The target was a DUF211 domain-containing protein from Halobacteria.

Target sequence: MAPIRRLVLDVLKPHSPSTVEFAREVAASTGVAGVNTTLLETDREVQNLRIIAEGEDIDVDEVERRIGDLGGTVHSIDEVVAGERLVEYRDQPQDWSPS

Starting minibinder: RSEEEAFREALPIMERIFREYAERYGVPEERLREMLSSSRFRLFNLVSVRKALAMGIEPGDPRFDEWYERDGERLFLSFLR

Predicted structure:
């Protein structure tokens, strides 16, 4: 079974707990070596976060459970990198399109 | 069109999905109304609209309804957790 090396999550959270606490909690997940959490939007009741987790063998279920325990909701998993070799997403400029 | 306009067109779709799932899972009307009025429901759907528009999928496109039906199931189930 190929290991999960990187997750990019779109997450909704209540105003509490803070973005810092979300980052720390996700980083404590099994197989996560580092986390970047970016606040994308804030309104009166809910905040939208982009969470990037990287590691050698991320426990995706644990990451999602920890987010849920803090009152967060995973909207989508926007990027997944799996396997022994890291494959990076690169923006594809329009001029790279075959059409 | 505008994000707000697309959001208004998406809401009836999501409400239909939620009513269908509420019947299937035996969720009472009072609880359903709480779900539909929640901030989680509103912002989740707004994010879904943004992602659809970023991919060039607008209201009226058949892909728009399919996009929303898929997200609606996931959102509804998240309330039952």
């Amino acid at each position: 079974m190929a290991p999960i090396r990187r997750l990019v999550l779109d997450v909704l959270k209540p105003h509490s707990p803070s973005t810092v606490e979300f980052a720390r909690e996700v980083a404590a997940s099994t197989g996560v070596a580092g986390v970047n959490t970016t606040l994308l939007e804030t309104d009166r009741e809910v905040q939208n976060l982009r969470i990037i987790a990287e590691g050698e063998d991320i426990d995706v279920d644990e990451v999602e459970r920890r987010i849920g325990d803090l009152g967060g909701t995973v909207h989508s998993i926007d990027e997944v990198v799996a396997g022994e070799r890291l494959v990076e997403y690169r923006d594809q400029p329009q001029d790279w399109s075959p059409s | 069109r505008s994000e707000e306009e697309a959001f208004r067109e998406a809401l009836p779709i999501m409400e239909r999905i939620f009513r269908e799932y509420a019947e299937r899972y035996g969720v009472p009307e009072e609880r359903l109304r709480e779900m539909l009025s929640s901030s989680r429901f509103r912002l989740f759907n707004l994010v879904s609209v943004r992602k659809a528009l970023a991919m060039g999928i607008e209201p009226g496109d058949p892909r728009f309804d399919e996009w929303y039906e898929r997200d609606g199931e996931r959102l509804f189930l998240s309330f039952l957790r």

All structures and outcomes described here were computed, and none was measured in an experiment.

## Step 1: Position 43

For the leucine 43 to phenylalanine variant, predicted affinity fell relative to the starting binder, which remained the template for further substitutions. On binder helix 3, Leu43 had rested against target Leu12 and Val46. The ring also reached target Glu41, Asp43 and Asn48, but may have been too rigid for this partly polar spot.

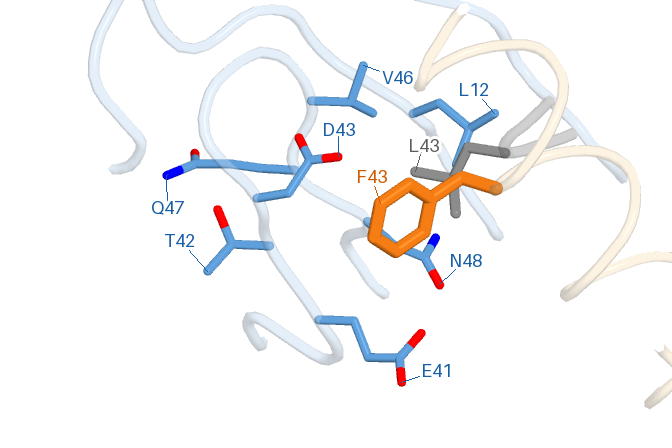
Leucine 43 (gray) to phenylalanine (orange), with target residues including Leu12, Glu41, Asp43 and Val46 in blue. Throughout, dashed lines are the polar contacts of just the one model drawn; the discussion ignores those that don't recur across predictions.

## Step 2: Position 78

As a result of changing serine 78 to histidine, predicted affinity was reduced. Both versions of this helix 4 residue only grazed target Thr73, and binder Leu43 gained contact with target Gln47, so the contacts did not explain the decline.

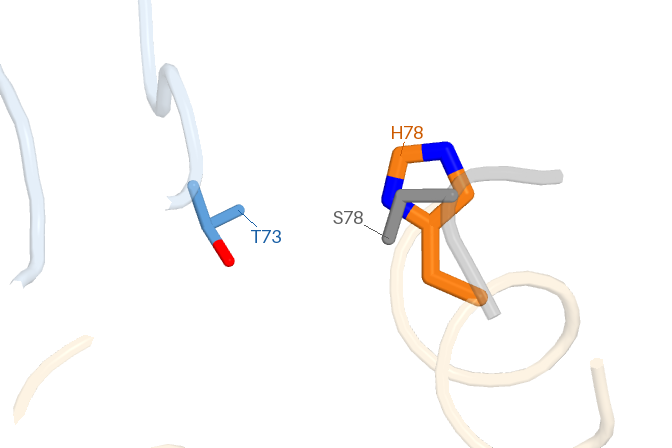
Serine 78 to histidine, beside target Thr73.

## Step 3: Positions 39, 44 and 50

With serine 39 to valine, phenylalanine 44 to leucine and arginine 50 to alanine, predicted recognition of the target was far poorer than in the template. No reliable bound structure emerged. Previously, Ser39 had touched target Glu45, Phe44 had covered target Leu12, Thr73 and His75, and Arg50 had formed a salt bridge with target Glu41. Disturbing any of these could have mattered.

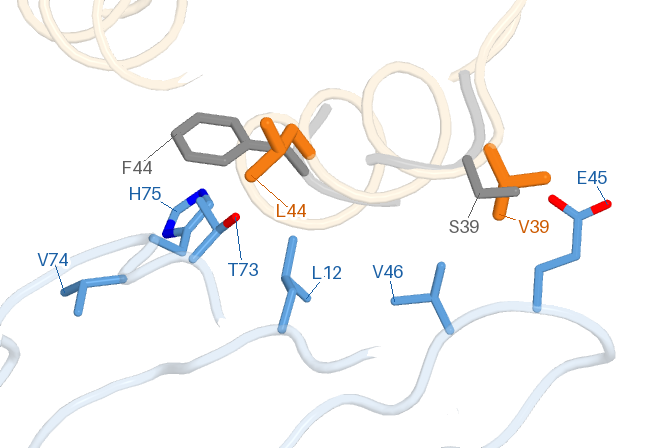
Phenylalanine 44 to leucine and serine 39 to valine, overlaid on the earlier pose near target Leu12, Glu45 and His75.

## Step 4: Position 40

Introduced into this binder, arginine 40 to methionine was a predicted improvement for binding and became the template. Arg40 had only skimmed the surface, whereas Met40 settled against target Leu12 and Val46, and binder Ser39 also reached that valine. A nonpolar chain probably suited these hydrophobic residues better than a charged one.

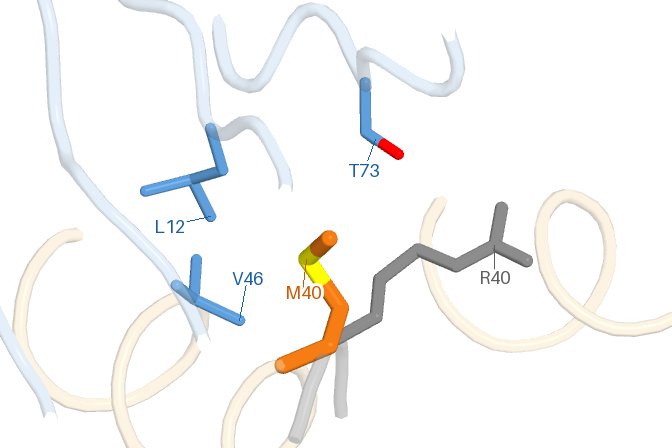
Arginine 40 to methionine, near target Leu12, Val46 and Thr73.

## Step 5: Positions 43, 47 and 71

For the variant combining leucine 43 to methionine, valine 47 to isoleucine and aspartate 71 to asparagine, computed affinity stayed about level, and the template was retained. Met43 added contact with target Glu41, Thr42 and Asp43, and Ile47 with target Leu12 and Asn48. Position 71 remained peripheral, while binder Ser39 lost contact with target Val46. Broader packing brought no clear benefit here.

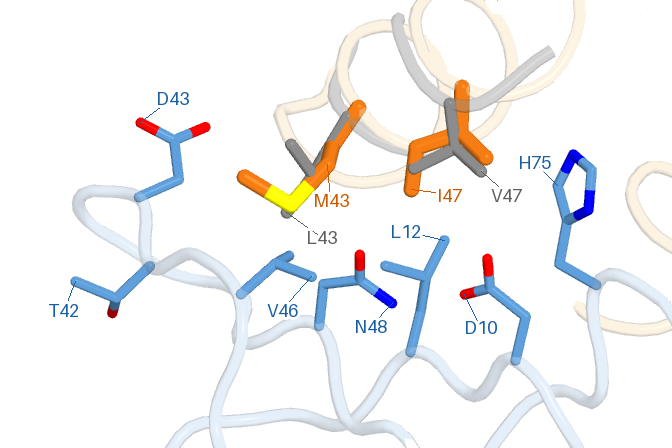
Leucine 43 to methionine and valine 47 to isoleucine, near target Leu12, Asp43, Asn48 and His75.

## Step 6: Positions 28, 46 and 47

As a result of proline 28 to serine, leucine 46 to arginine and valine 47 to isoleucine, predicted affinity was gained, and all three entered the template. Val47 had met only target His75, while the larger isoleucine also reached Leu12 and Asn48. Loop residue 28 made no lasting contact, and Arg46 merely brushed target Glu41. Target Asp43 gained a hydrogen bond from binder Ser39 and packing from Leu43. No substitution could be credited alone.

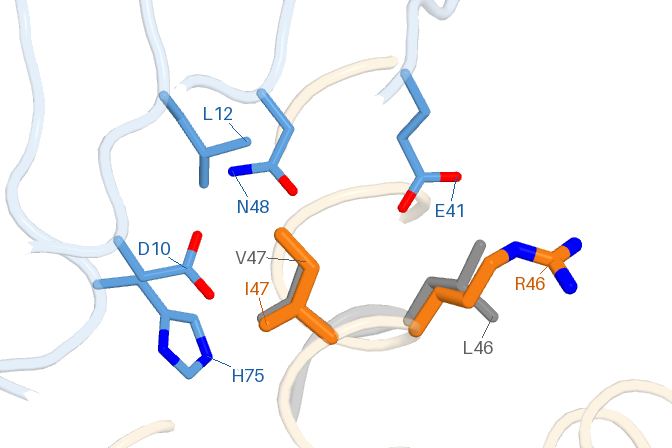
Valine 47 to isoleucine and leucine 46 to arginine, near target Leu12, Glu41, Asn48 and His75.

## Step 7: Positions 44, 46 and 50

With phenylalanine 44 to tyrosine, arginine 46 to phenylalanine and arginine 50 to glutamine, modelled recognition was far poorer than in the template. The binder could not be placed reliably. Removing both positive charges near target Glu41 was a plausible cause, though the new hydroxyl at position 44 may have contributed.

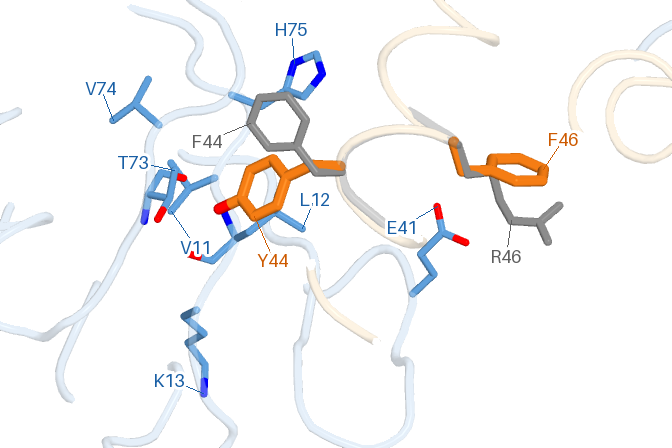
Phenylalanine 44 to tyrosine and arginine 46 to phenylalanine, overlaid on the earlier pose near target Leu12, Glu41 and His75.

## Step 8: Positions 43, 67 and 71

Introduced together, leucine 43 to methionine, tryptophan 67 to arginine and aspartate 71 to leucine improved predicted binding and were carried forward. Met43 exchanged contact with target Gln47 for Thr42, while Arg67 and Leu71 on helix 4 only grazed target His75. Binder Ser39 shifted its hydrogen bond from target Asp43 to Glu45.

Meanwhile, binder Arg42 lost a salt bridge to target Asp43, and Phe44 lost its backbone hydrogen bond to target His75. These mixed changes left the gain without a clear explanation.

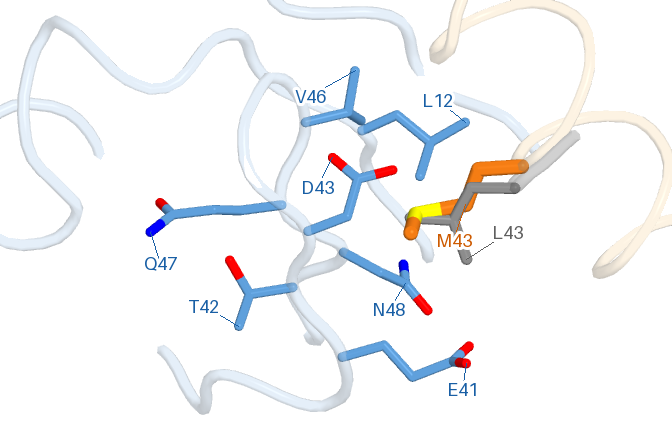
Leucine 43 to methionine, near target Leu12, Thr42, Val46 and Gln47.

## Step 9: Position 50

For the arginine 50 to valine variant, expected affinity fell relative to the template. The short, uncharged valine could not replace arginine's salt bridge to target Glu41 and found no other lasting contact, suggesting that this charge pair supported the interface.

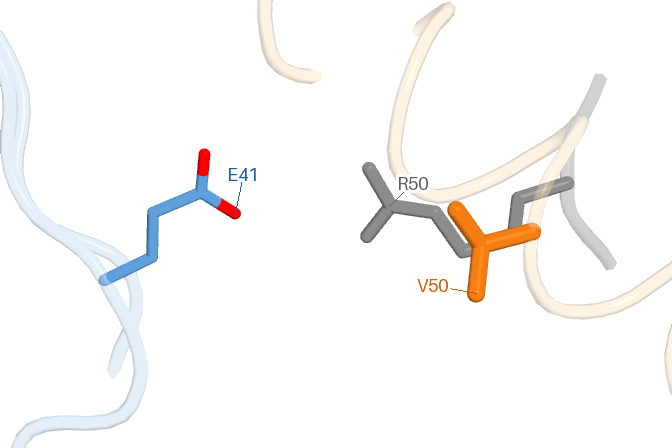
Arginine 50 to valine, with target Glu41.

## Step 10: Positions 28, 40 and 71

As a result of serine 28 to proline, methionine 40 to arginine and leucine 71 to tyrosine, computed affinity dropped. Tyr71 leaned on target His75 and Pro28 stayed out of contact, but Arg40 gave up the packing against target Leu12 and Val46. Given step 4, losing methionine was the likeliest cause.

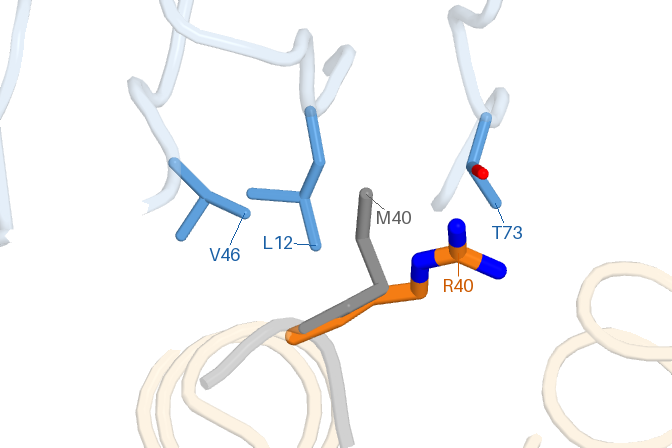
Methionine 40 to arginine, near target Leu12, Val46 and Thr73.

## Step 11: Position 7

In the phenylalanine 7 to tyrosine variant, predicted recognition was about equal to that of the template, which was kept. Neither ring, on binder helix 1, consistently engaged the target.

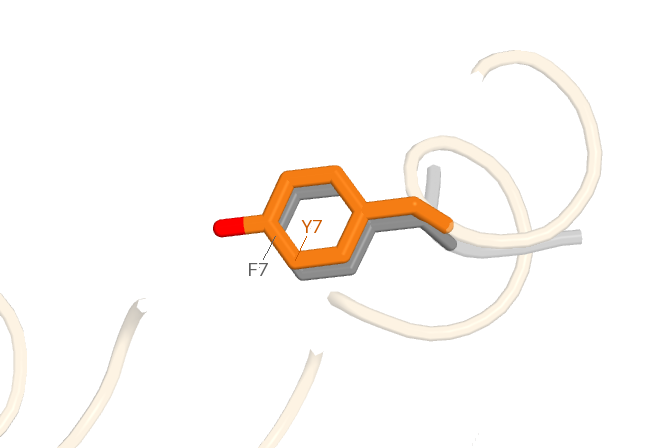
Phenylalanine 7 to tyrosine, with no target residue nearby.

## Step 12: Positions 8, 15 and 36

Introduced into this binder, arginine 8 to glutamate, glutamate 15 to arginine and leucine 36 to glutamine were roughly neutral for modelled binding and were not adopted. These positions on helices 1 and 2 had no stable target contact before or after, which probably explained why even charge reversals were tolerated.

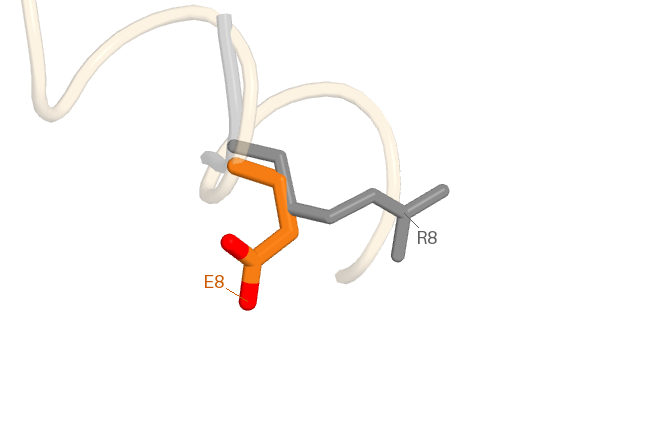
Arginine 8 to glutamate, with no target residue close enough to show.

## Step 13: Positions 43, 47 and 78

For the variant with methionine 43 to leucine, isoleucine 47 to lysine and serine 78 to arginine, predicted affinity fell sharply. Leu43 reached only target Leu12 and Val46. Lys47 gained a salt bridge to target Asp10 and a hydrogen bond to Asn48 but left Leu12, and Arg78 lost serine's hydrogen bond to target Thr73. The new polar contacts apparently could not make up for these losses.

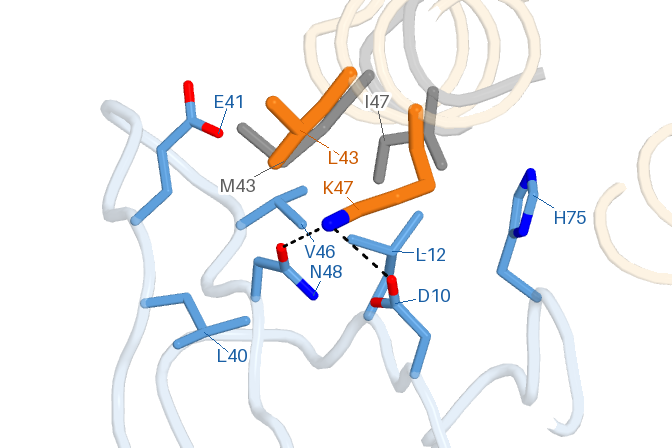
Methionine 43 to leucine and isoleucine 47 to lysine, near target Asp10, Leu12, Val46 and Asn48.

## Step 14: Positions 75, 78 and 81

As a result of leucine 75 to glutamine, serine 78 to glutamine and arginine 81 to asparagine, much predicted affinity was lost. Gln78 still lay against target Thr73, but its hydrogen bond moved to the backbone of target Val74. Binder positions 75 and 81 had only glancing contacts at most. These small shifts did not readily explain so large a drop.

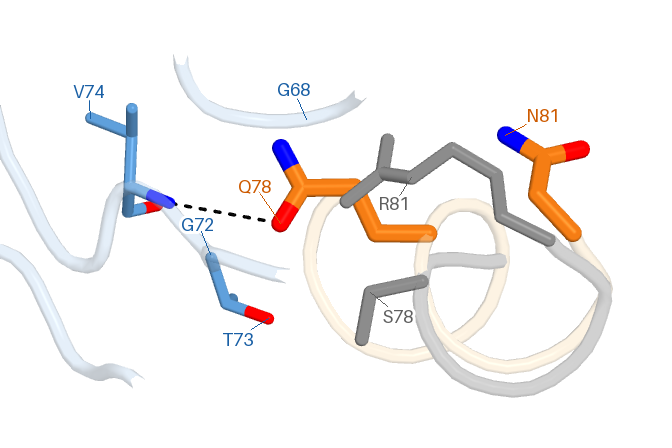
Serine 78 to glutamine and arginine 81 to asparagine, near target Gly68, Gly72, Thr73 and Val74.

## Step 15: Positions 44, 75 and 81

With phenylalanine 44 to arginine, leucine 75 to glutamate and arginine 81 to glutamine, computed recognition was far poorer than in the template. No dependable complex was found. Of the original residues, only Phe44 had sat firmly on the target, making its replacement by a charge the leading suspect, although positions 75 and 81 had also changed in step 14.

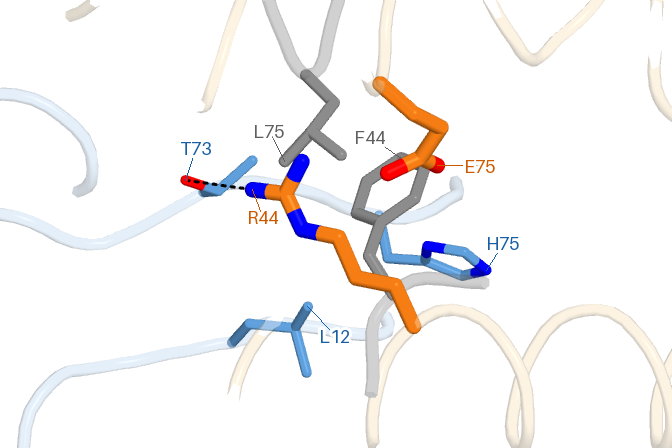
Phenylalanine 44 to arginine and leucine 75 to glutamate, with target Leu12, Thr73 and His75.

## Step 16: Position 51

Introduced alone, lysine 51 to arginine was a setback for predicted binding. This helix 3 position kept its salt bridges to target Asp10 and Asp78 and gained a hydrogen bond to target Ser76, but no longer lay against His75. Lysine's shape apparently mattered along with its charge.

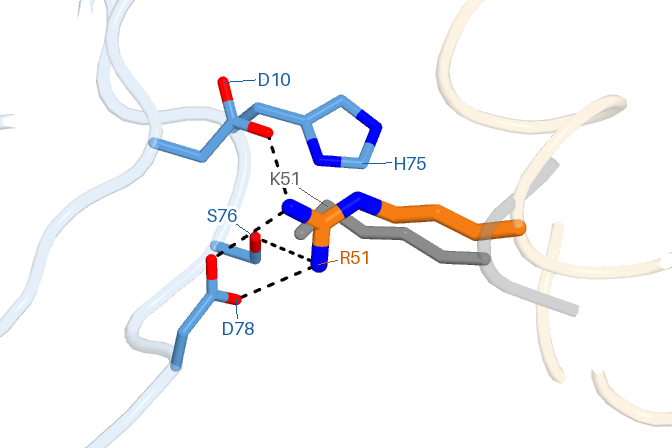
Lysine 51 to arginine, among target Asp10, His75, Ser76 and Asp78.

## Step 17: Positions 48, 51 and 74

For the variant with serine 48 to asparagine, lysine 51 to arginine and arginine 74 to phenylalanine, expected affinity fell steeply. The binder's placement became uncertain. In the template, Ser48 had hydrogen bonded to target His75, Lys51 and Arg74 had pressed against it, and Arg74 had also bonded to the backbone of target Val74. Changing all three probably disrupted this cluster.

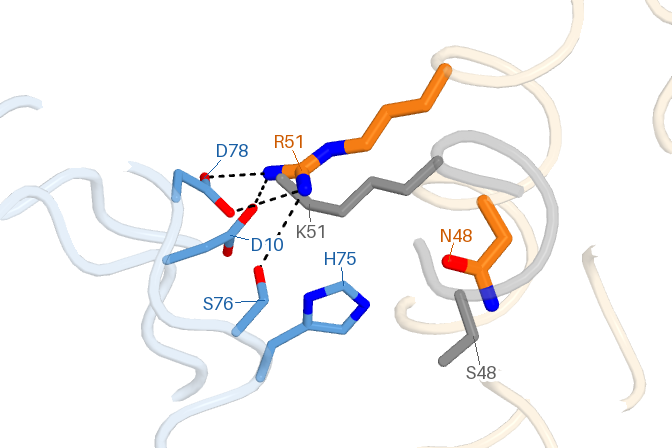
Lysine 51 to arginine and serine 48 to asparagine, with target Asp10, His75, Ser76 and Asp78.

## Step 18: Position 44

As a result of phenylalanine 44 to glutamate, modelled affinity was greatly reduced. Glu44 still touched target Leu12 and hydrogen bonded to His75, but lost the ring's packing against Thr73 and His75. Binder Ser48 lost its bond to that histidine, although Arg42 regained its salt bridge to target Asp43. The site appeared to prefer a broad nonpolar face to a charge.

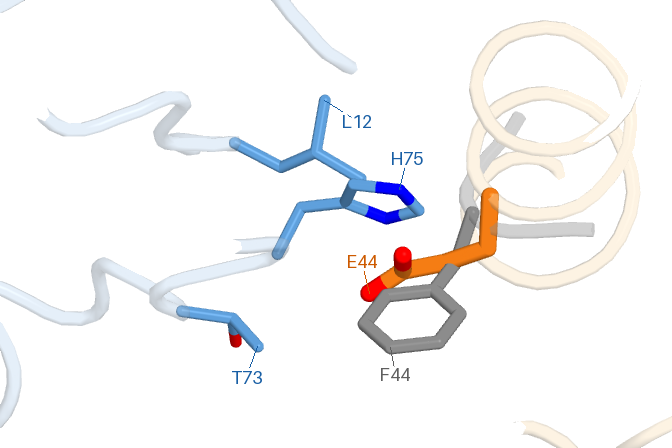
Phenylalanine 44 to glutamate, near target Leu12, Thr73 and His75.

## Step 19: Positions 44, 51 and 71

With phenylalanine 44 to tyrosine, lysine 51 to tyrosine and leucine 71 to glutamine, predicted recognition was poorer than in the template. Tyr44 preserved the ring's contacts, and Gln71 remained peripheral. Tyr51 replaced the salt bridges to target Asp10 and Asp78 with hydrogen bonds, so the missing positive charge was a plausible cause.

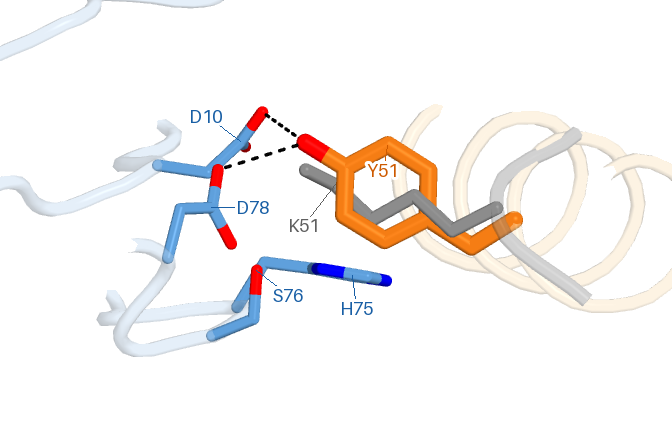
Lysine 51 to tyrosine, among target Asp10, His75, Ser76 and Asp78.

## What the predictions favored

The best design came from step 8 and was predicted to bind far better than the start, with a confidently modelled interface. It carried Ser28, Met40, Met43, Arg46, Ile47, Arg67 and Leu71.

Final sequence: RSEEEAFREALPIMERIFREYAERYGVSEERLREMLSSSMFRMFNRISVRKALAMGIEPGDPRFDERYERLGERLFLSFLR

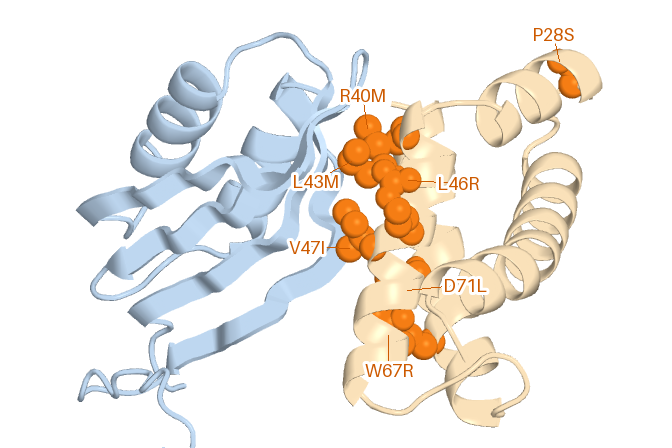
The final complex, with the target pale blue, the binder pale orange and the substituted side chains as orange spheres.

The predictions favored a nonpolar face on binder helix 3, with Met40, Met43, Phe44 and Ile47 gathered around target Leu12. Single substitutions most directly supported methionine at 40 and phenylalanine at 44. Positive charges belonged alongside this patch, where binder Arg46 and Arg50 paired with target Glu41 in the final model, and Lys51 with target Asp10 and Asp78. The binder's small Ser39, Ser48 and Ser78 hydrogen bonded to target Glu45, His75 and Thr73 respectively, while Arg74 reached the backbone of target Val74.

The predictions argued against charges at binder positions 40 and 44, phenylalanine at 43, removing the charge at 50, and even the conservative arginine at 51. Every variant with a larger residue at 78 also fared worse, as did the combination containing lysine at 47. Extra polar contacts were a poor trade when they cost packing against target Leu12 or His75.